A protein surface that mixes charged and greasy side chains poses a chemical problem: a binder must cover the nonpolar patches without stripping water from polar groups and leaving them unpaired. Our example is a largely helical site on a tetratricopeptide repeat-containing protein from Pseudomonadota, and the binder is a nanobody. All structures and binding outcomes here are computed predictions, and none comes from an experiment.

Target sequence: MTFKSIARNSLVTSILALCTPVFAAEPTIHEVYVAAEAGRYDEAQSMMDQVLLAHPNSATAHFVEAELLAKQGKFAAARLSLATAEQLSPGLPKVKPDAVRKLKSLLASGTAVESGR

Starting nanobody: QVQLVESGGGLVQAGGSLRLSCAASGRTSSIYPTAWFRQAPGKEREFVAAVNRGGSTSYADSVKGRFTISRDNAKNTVFLQMNSLKPEDTAVYYCAALVKIPTGGSYTFSLYWGQGTQVTVSS

Computed backbone of the complex, before any changes:
Amino acid sequence: MTFKSIARNSLVTSILALCTPVFAAEPTIHEVYVAAEAGRYDEAQSMMDQVLLAHPNSATAHFVEAELLAKQGKFAAARLSLATAEQLSPGLPKVKPDAVRKLKSLLASGTAVESGR
Amino acid sequence: QVQLVESGGGLVQAGGSLRLSCAASGRTSSIYPTAWFRQAPGKEREFVAAVNRGGSTSYADSVKGRFTISRDNAKNTVFLQMNSLKPEDTAVYYCAALVKIPTGGSYTFSLYWGQGTQVTVSS
Repeated sequence: MTFKSIARNSLVTSILALCTPVFAAEPTIHEVYVAAEAGRYDEAQSMMDQVLLAHPNSATAHFVEAELLAKQGKFAAARLSLATAEQLSPGLPKVKPDAVRKLKSLLASGTAVESGR
Repeated sequence: QVQLVESGGGLVQAGGSLRLSCAASGRTSSIYPTAWFRQAPGKEREFVAAVNRGGSTSYADSVKGRFTISRDNAKNTVFLQMNSLKPEDTAVYYCAALVKIPTGGSYTFSLYWGQGTQVTVSS
């Protein structure tokens, strides 16, 4: 048992697991980063997909998706997610410029690797 | 104008298998990710599986190893292969997809749901 799984979770109030529906384990972007930094990409991707379904218009969420895809070497998909983030919030003012530049640099080098066939 | 239609549900005995299909009609070039959810009586809708634009798949812990999501892009169809079914898998299964909605010279996304298909697993 870990306190991290229940510390101030955003679960909508239900304490009766079988009778009161909650989106159990609605993940946060922080949890996505933690899993990704640990190299647990399957886990991170599962959480990221749920974040996107719950918050489809969050430019930050689409940016984090792009970062996660790029870390997995999925650069074409990462570019689509970055473009989506920029479409939703032009200039990405809520994302640090260094993070944007770092991602774009990774995608540029990844184009050579991904299409190096 | 996008519509999502689930099919393939039914009654099956525990340990059995079913294959669900979700066909998208209309303009579906904007779907990210495509997912299955389910809702059992008296419960809120819960995530089951997703396939994202990178081609990766993800699963709820309760179905991992038993269910497989896949996508046929040519047919605009998403599938859920459900093996080793248990009575607790009994639910209405819904497919869901993000659809691009033009808004004020740009676009946003809306989550579209199908009508659902009933899966009943008898013990």

The starting nanobody meets the target with all three variable loops, CDR1 to CDR3, and part of its framework. Each design is made from, and compared with, the best design so far, and its changes are carried forward only if it takes that place. All changes are in the binder.

The first design is Y32D+P33A, in CDR1. Y32 has no steady target contact, while P33 rests against target D49, L52 and L53. Predicted binding is greatly reduced, and no reliable bound arrangement emerges. Alanine offers less surface than proline, and aspartate adds negative charge near an acidic patch, so either could be responsible.

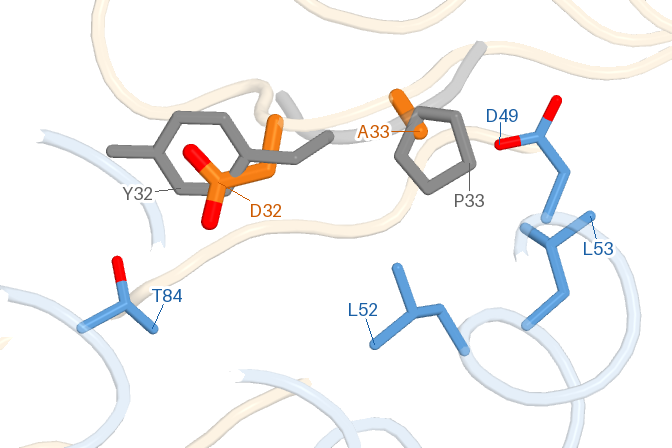
Y32D+P33A laid onto the starting pose near target D49, L52, L53 and T84, with old side chains gray, new ones orange and target residues blue. Only one of the repeated predictions is pictured each time, with dashes for its possible hydrogen bonds; the discussion ignores those that don't recur across predictions.

Next comes P33R+Y107L, replacing the same proline and a CDR3 tyrosine that touches target Q87. This design is predicted to bind more tightly, and both changes are kept. R33 forms salt bridges with target D49 and E65, and L107 reaches target L88 as well as Q87. The binder also shifts, losing hydrogen bonds to target S81 and K74. Arginine's broad, positive tip suits a pair of carboxylates and leucine suits a nonpolar neighbor, so both may contribute.

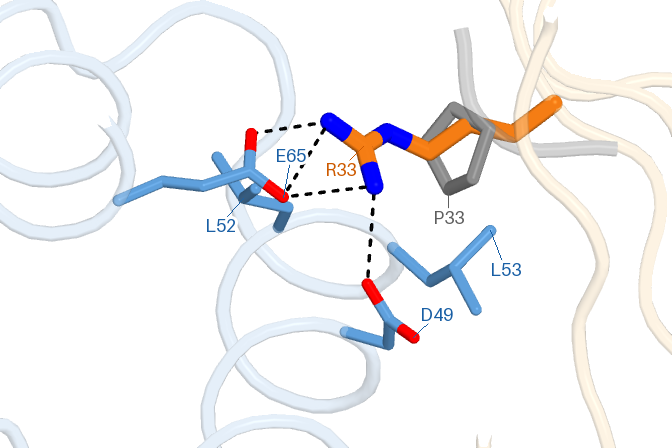
P33R with target D49, L52, L53 and E65.

R33S+F109Y alters that arginine and a CDR3 phenylalanine, which lies against target P56, H62 and T84 while its backbone hydrogen-bonds to N57. The modelled interaction gets much weaker, and the binder cannot be placed with confidence. Serine is short and neutral, making lost salt bridges a likely cause, though the tyrosine may add to the cost.

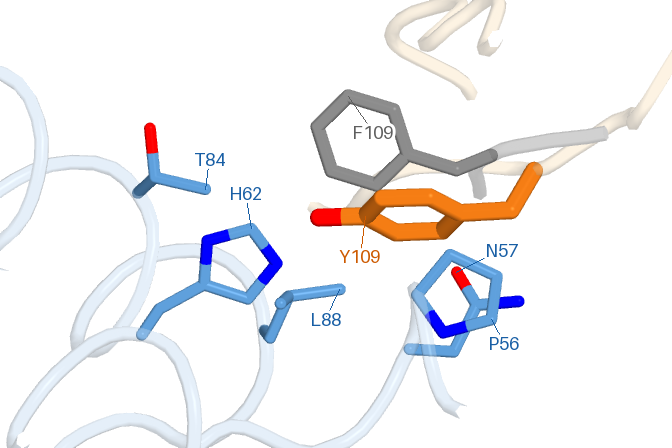
F109Y laid onto the earlier pose, with target P56, N57, H62, T84 and L88.

R33E+F109Y acts on the same two residues, one paired with the target's acids and the other beside target P56. The predicted effect is strongly negative, with no dependable structure to inspect. Glutamate would face target D49 and E65 with a like charge, so repulsion is a reasonable inference.

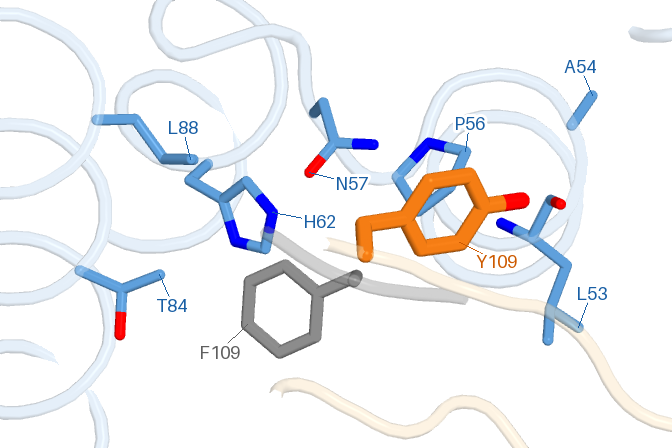
F109Y overlaid on the earlier pose, with target residues including L53, P56, H62 and L88.

In R33Y+Y59L, the salt-bridging arginine changes along with Y59 of CDR2, whose backbone hydrogen-bonds to target S46. The pair is predicted to weaken binding greatly, leaving the pose uncertain. Leucine retains the backbone groups needed for that hydrogen bond, whereas tyrosine cannot supply arginine's charge, which makes position 33 the more obvious suspect.

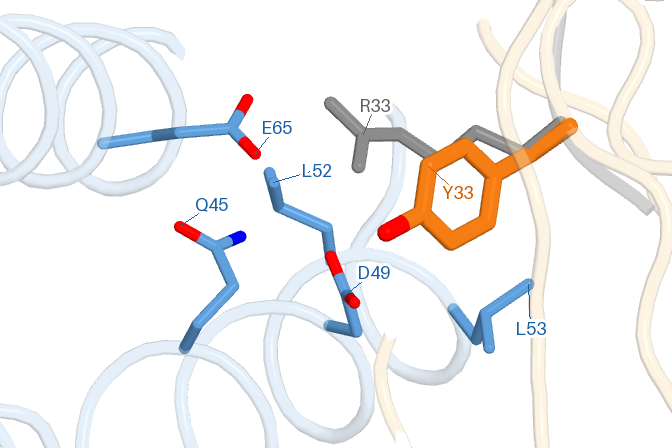
R33Y laid onto the earlier pose, with target Q45, D49, L52, L53 and E65.

A50K+L98I changes a CDR2 alanine that touches target D49 and a CDR3 leucine that touches target P56. Predicted binding is sharply reduced, and no convincing complex forms. Lysine beside aspartate looks attractive on paper, but there may be no room for it where alanine fits. Isoleucine's branch near the backbone could also disturb CDR3.

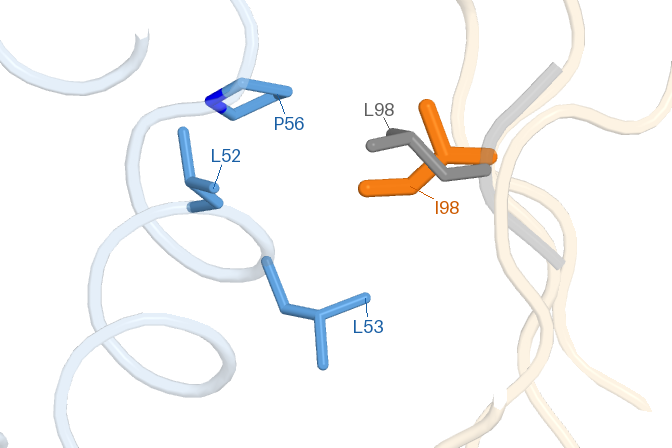
L98I overlaid on the earlier pose near target L52, L53 and P56.

Now consider R53V+S56I, in CDR2. In the best design so far, R53 has no lasting contact and S56 only grazes target K74. The modelled interaction gets stronger, and both changes are carried forward. V53 has no steady partner either, but I56 settles against target Q45, L69 and A77, and binder Y32 now leans on target T84. Added nonpolar contact is a plausible reason, although removing the arginine may matter too.

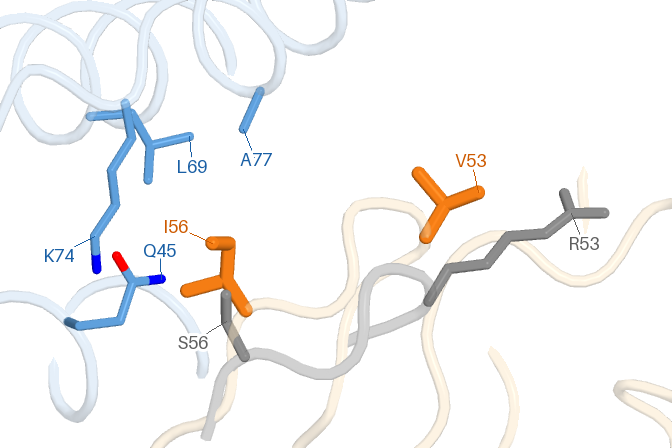
R53V+S56I with target Q45, L69, K74 and A77.

R33N+S58R replaces the arginine between the target's acids and a CDR2 serine that touches target Q45 and S46 and hydrogen-bonds to D49. This design is predicted to bind far more weakly, and its placement is unresolved. Both original partners of target D49 are gone, and an arginine at another position apparently cannot stand in for them.

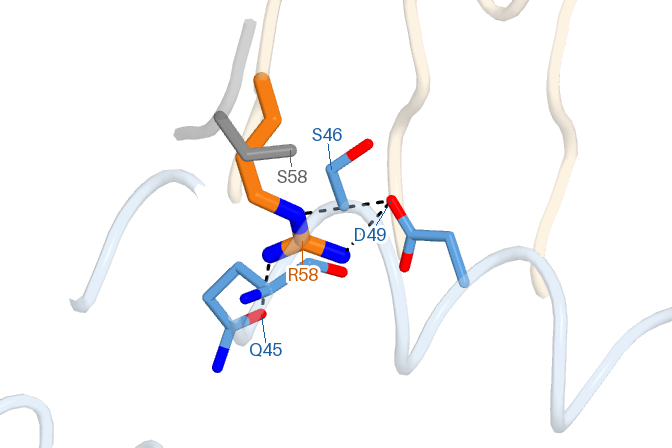
S58R with target Q45, S46 and D49.

R33K+F109Y returns to the arginine that bridges target D49 and E65 and to the phenylalanine, now against target P56, H62, T84 and L88. Predicted binding is reduced. K33 keeps both salt bridges, while Y109 no longer touches target H62 and binder L107 loses target L88. The loss is milder than when serine or glutamate accompanies F109Y, suggesting that positive charge matters, although CDR2 also differs between those designs and this one.

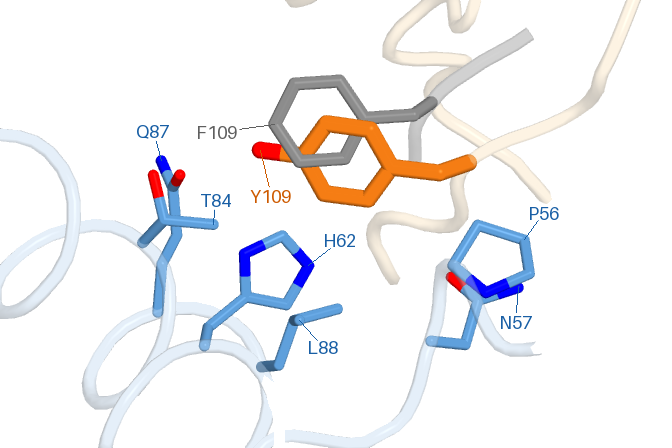
F109Y with target P56, N57, H62, T84, Q87 and L88.

G54F+F109L changes a CDR2 glycine with no steady contact and the same phenylalanine beside target P56 and L88. The combination is predicted to strengthen binding and becomes the best design so far. F54 covers target A76, A77 and L80. L109 keeps target P56, L88 and the backbone bond to N57, while binder K100 gains a hydrogen bond to target T84. Binder I56 gives up target L69 and A77. Small alanines leave a shallow surface on a helix, well suited to a flat ring, so F54 probably helps, but its share cannot be separated from that of L109.

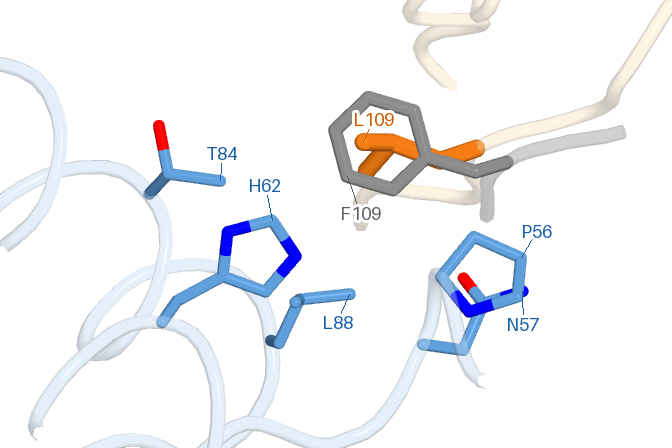
F109L with target P56, N57, H62, T84 and L88.

L98G+L109F alters two CDR3 leucines that touch target P56, with L109 also touching L88. The predicted effect is negative. G98 makes no steady contact, and although F109 regains target H62 and T84, binder Y32 loses its hold on target L80 and T84. Glycine may loosen the loop as well as removing a side chain, and the larger ring may compete with its neighbors for space.

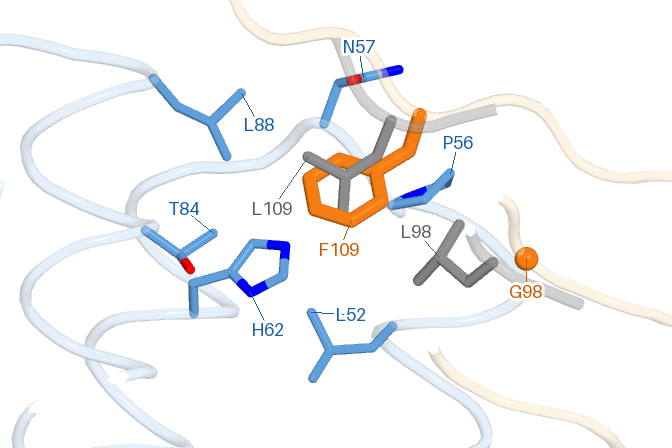
L98G+L109F with target L52, P56, N57, H62, T84 and L88.

S58E+L109A replaces the serine bonded to target D49 and the leucine against target P56 and L88. The modelled interaction gets far weaker, with no trustworthy pose. Glutamate would put an acid next to an acid, and alanine is probably too short to cover the nonpolar patch.

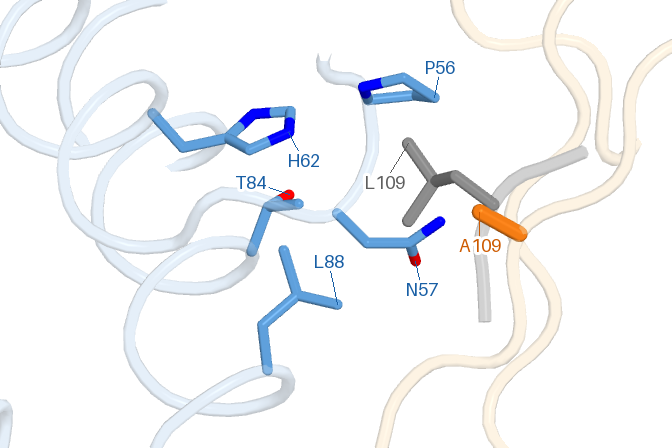
L109A laid onto the earlier pose, with target P56, N57, H62, T84 and L88.

S58N+L109T puts neutral polar residues at those same two contacts. Predicted binding is greatly reduced, and the binder again finds no clear position. Charge repulsion cannot explain this result. Asparagine may be too large for serine's place, threonine too small and polar for leucine's, or both.

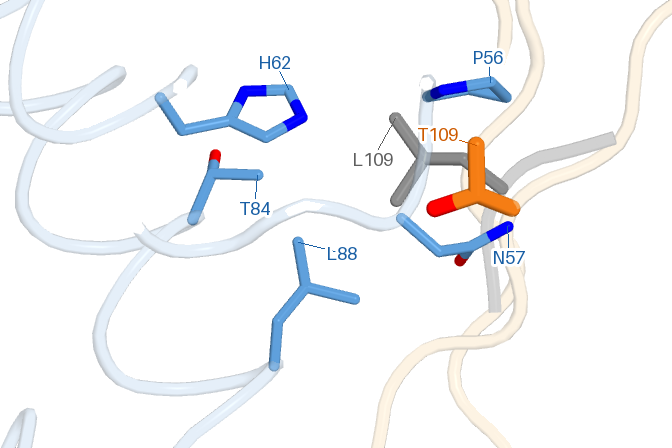
L109T overlaid on the earlier pose, with target P56, N57, H62, T84 and L88.

R33T+F54I exchanges the arginine paired with target D49 and E65 and the ring over target A76, A77 and L80. The design is predicted to bind much more weakly. T33 has no steady partner, and I54 touches target K74 instead of the nonpolar patch. Giving up two anchoring regions at once probably explains the size of the loss.

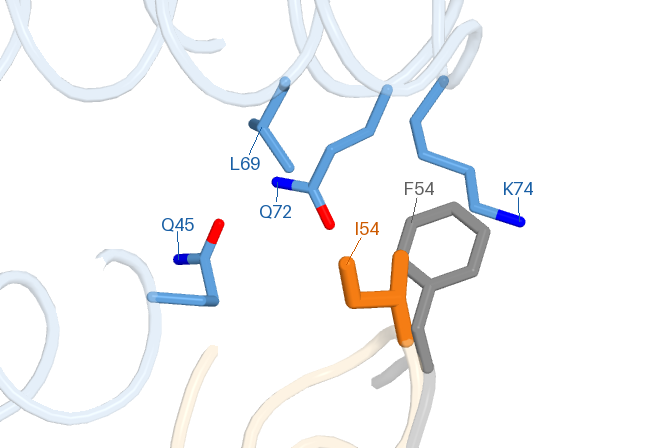
F54I, with the old binder laid onto the new pose, near target Q45, L69, Q72 and K74.

S58R+L111I changes the serine beside target Q45, S46 and D49, plus a CDR3 leucine that just brushes target L53. Here the predicted effect is strongly negative. I111 contacts target L53 and P56, but R58 retains only Q45, and binder A35 and F47 lose target L53. Despite its complementary charge, R58 does not pair with target D49. All the larger residues tried at position 58 appear in much weaker predicted binders, which suggests limited room.

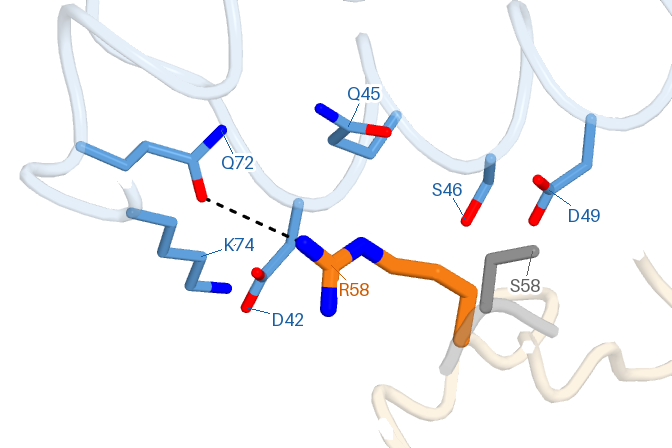
S58R with target D42, Q45, S46, D49, Q72 and K74.

In A35I+L107T, the outgoing CDR1 alanine touches target L53, and the leucine touches target Q87 and L88. The changes are predicted to weaken binding. I35 still meets only L53, T107 hardly reaches its two neighbors, and binder K64 loses its packing against target D42. The shorter, more polar threonine likely gives up useful nonpolar contact.

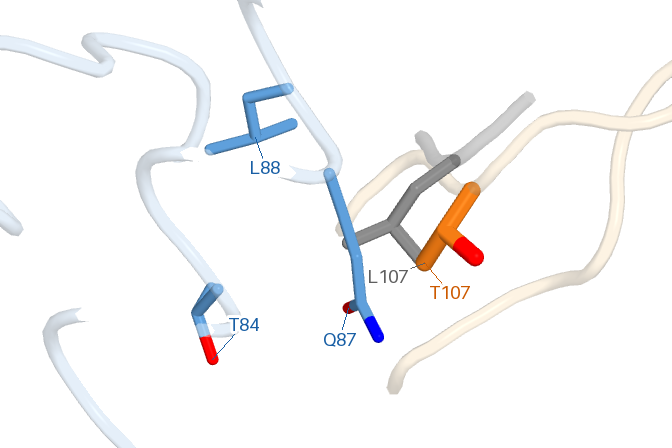
L107T with target T84, Q87 and L88.

L107Y+L109Y replaces the two leucines that share target L88 and touch Q87 and P56, respectively. The modelled interaction gets weaker. Y107 contacts only target Q87. Y109 adds a hydrogen bond to target T84, but binder Y32 and K100 lose theirs to that residue, so the new bond seems to come at the expense of existing ones.

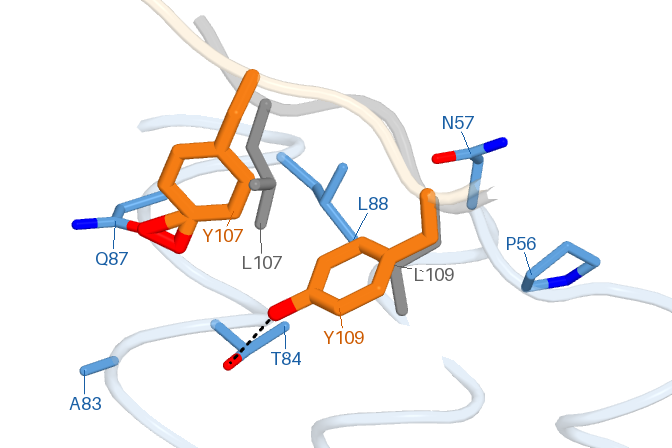
L107Y+L109Y, with the old binder laid onto the new pose, near target P56, N57, T84, Q87 and L88.

A35M+F54L changes the alanine beside target L53 and the phenylalanine on target A76, A77 and L80. Predicted binding is reduced. Both new residues keep those partners, while binder I56 regains target L69 and A77 and binder F47 loses target L53. The contacts do not clearly explain the result, though methionine may crowd F47 and leucine may cover the helix less fully than a ring.

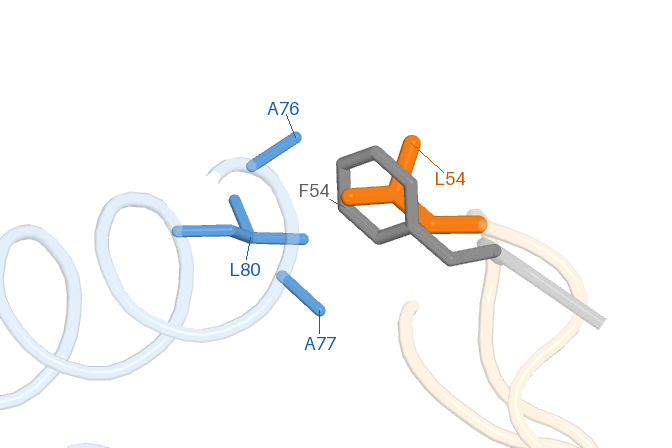
F54L with target A76, A77 and L80.

The best design overall is P33R+R53V+G54F+S56I+Y107L+F109L. It is predicted to bind far more tightly than the starting nanobody, and its interface is modelled with confidence.

Final sequence: QVQLVESGGGLVQAGGSLRLSCAASGRTSSIYRTAWFRQAPGKEREFVAAVNVFGITSYADSVKGRFTISRDNAKNTVFLQMNSLKPEDTAVYYCAALVKIPTGGSLTLSLYWGQGTQVTVSS

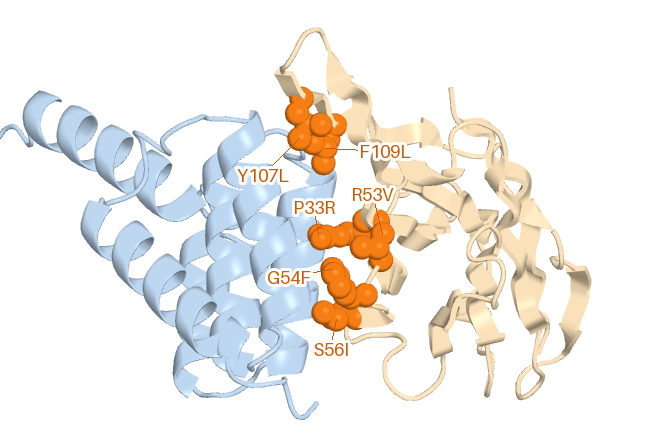
The whole final complex, with the target pale blue, the binder pale orange and side chains that differ from the start as orange spheres.

Because the changes come in pairs, preferences at single positions remain inferences. At the target's acidic center, the predictions favor arginine at binder position 33 to bridge D49 and E65, with a small serine at 58 hydrogen-bonding to D49 and a compact alanine at 50.

Around that center they favor nonpolar side chains of fitting size: phenylalanine at 54 over target A76, A77 and L80, isoleucine at 56 along target Q45 and K74, and leucines at 98, 107 and 109 across target P56, Q87 and L88. Binder A35, F37 and F47 surround target L53. Further polar support comes from binder Y32 and K100 at target T84, binder K64 at target D42, and backbone bonds to target S46 and N57.

The predictions disfavor designs that add acids near target D49 and E65, give up the arginine at 33, or enlarge positions 35, 50 or 58. They also disfavor those that trade the three contacting CDR3 leucines for much smaller residues or for hydroxyl-bearing ones, even when a new hydrogen bond forms.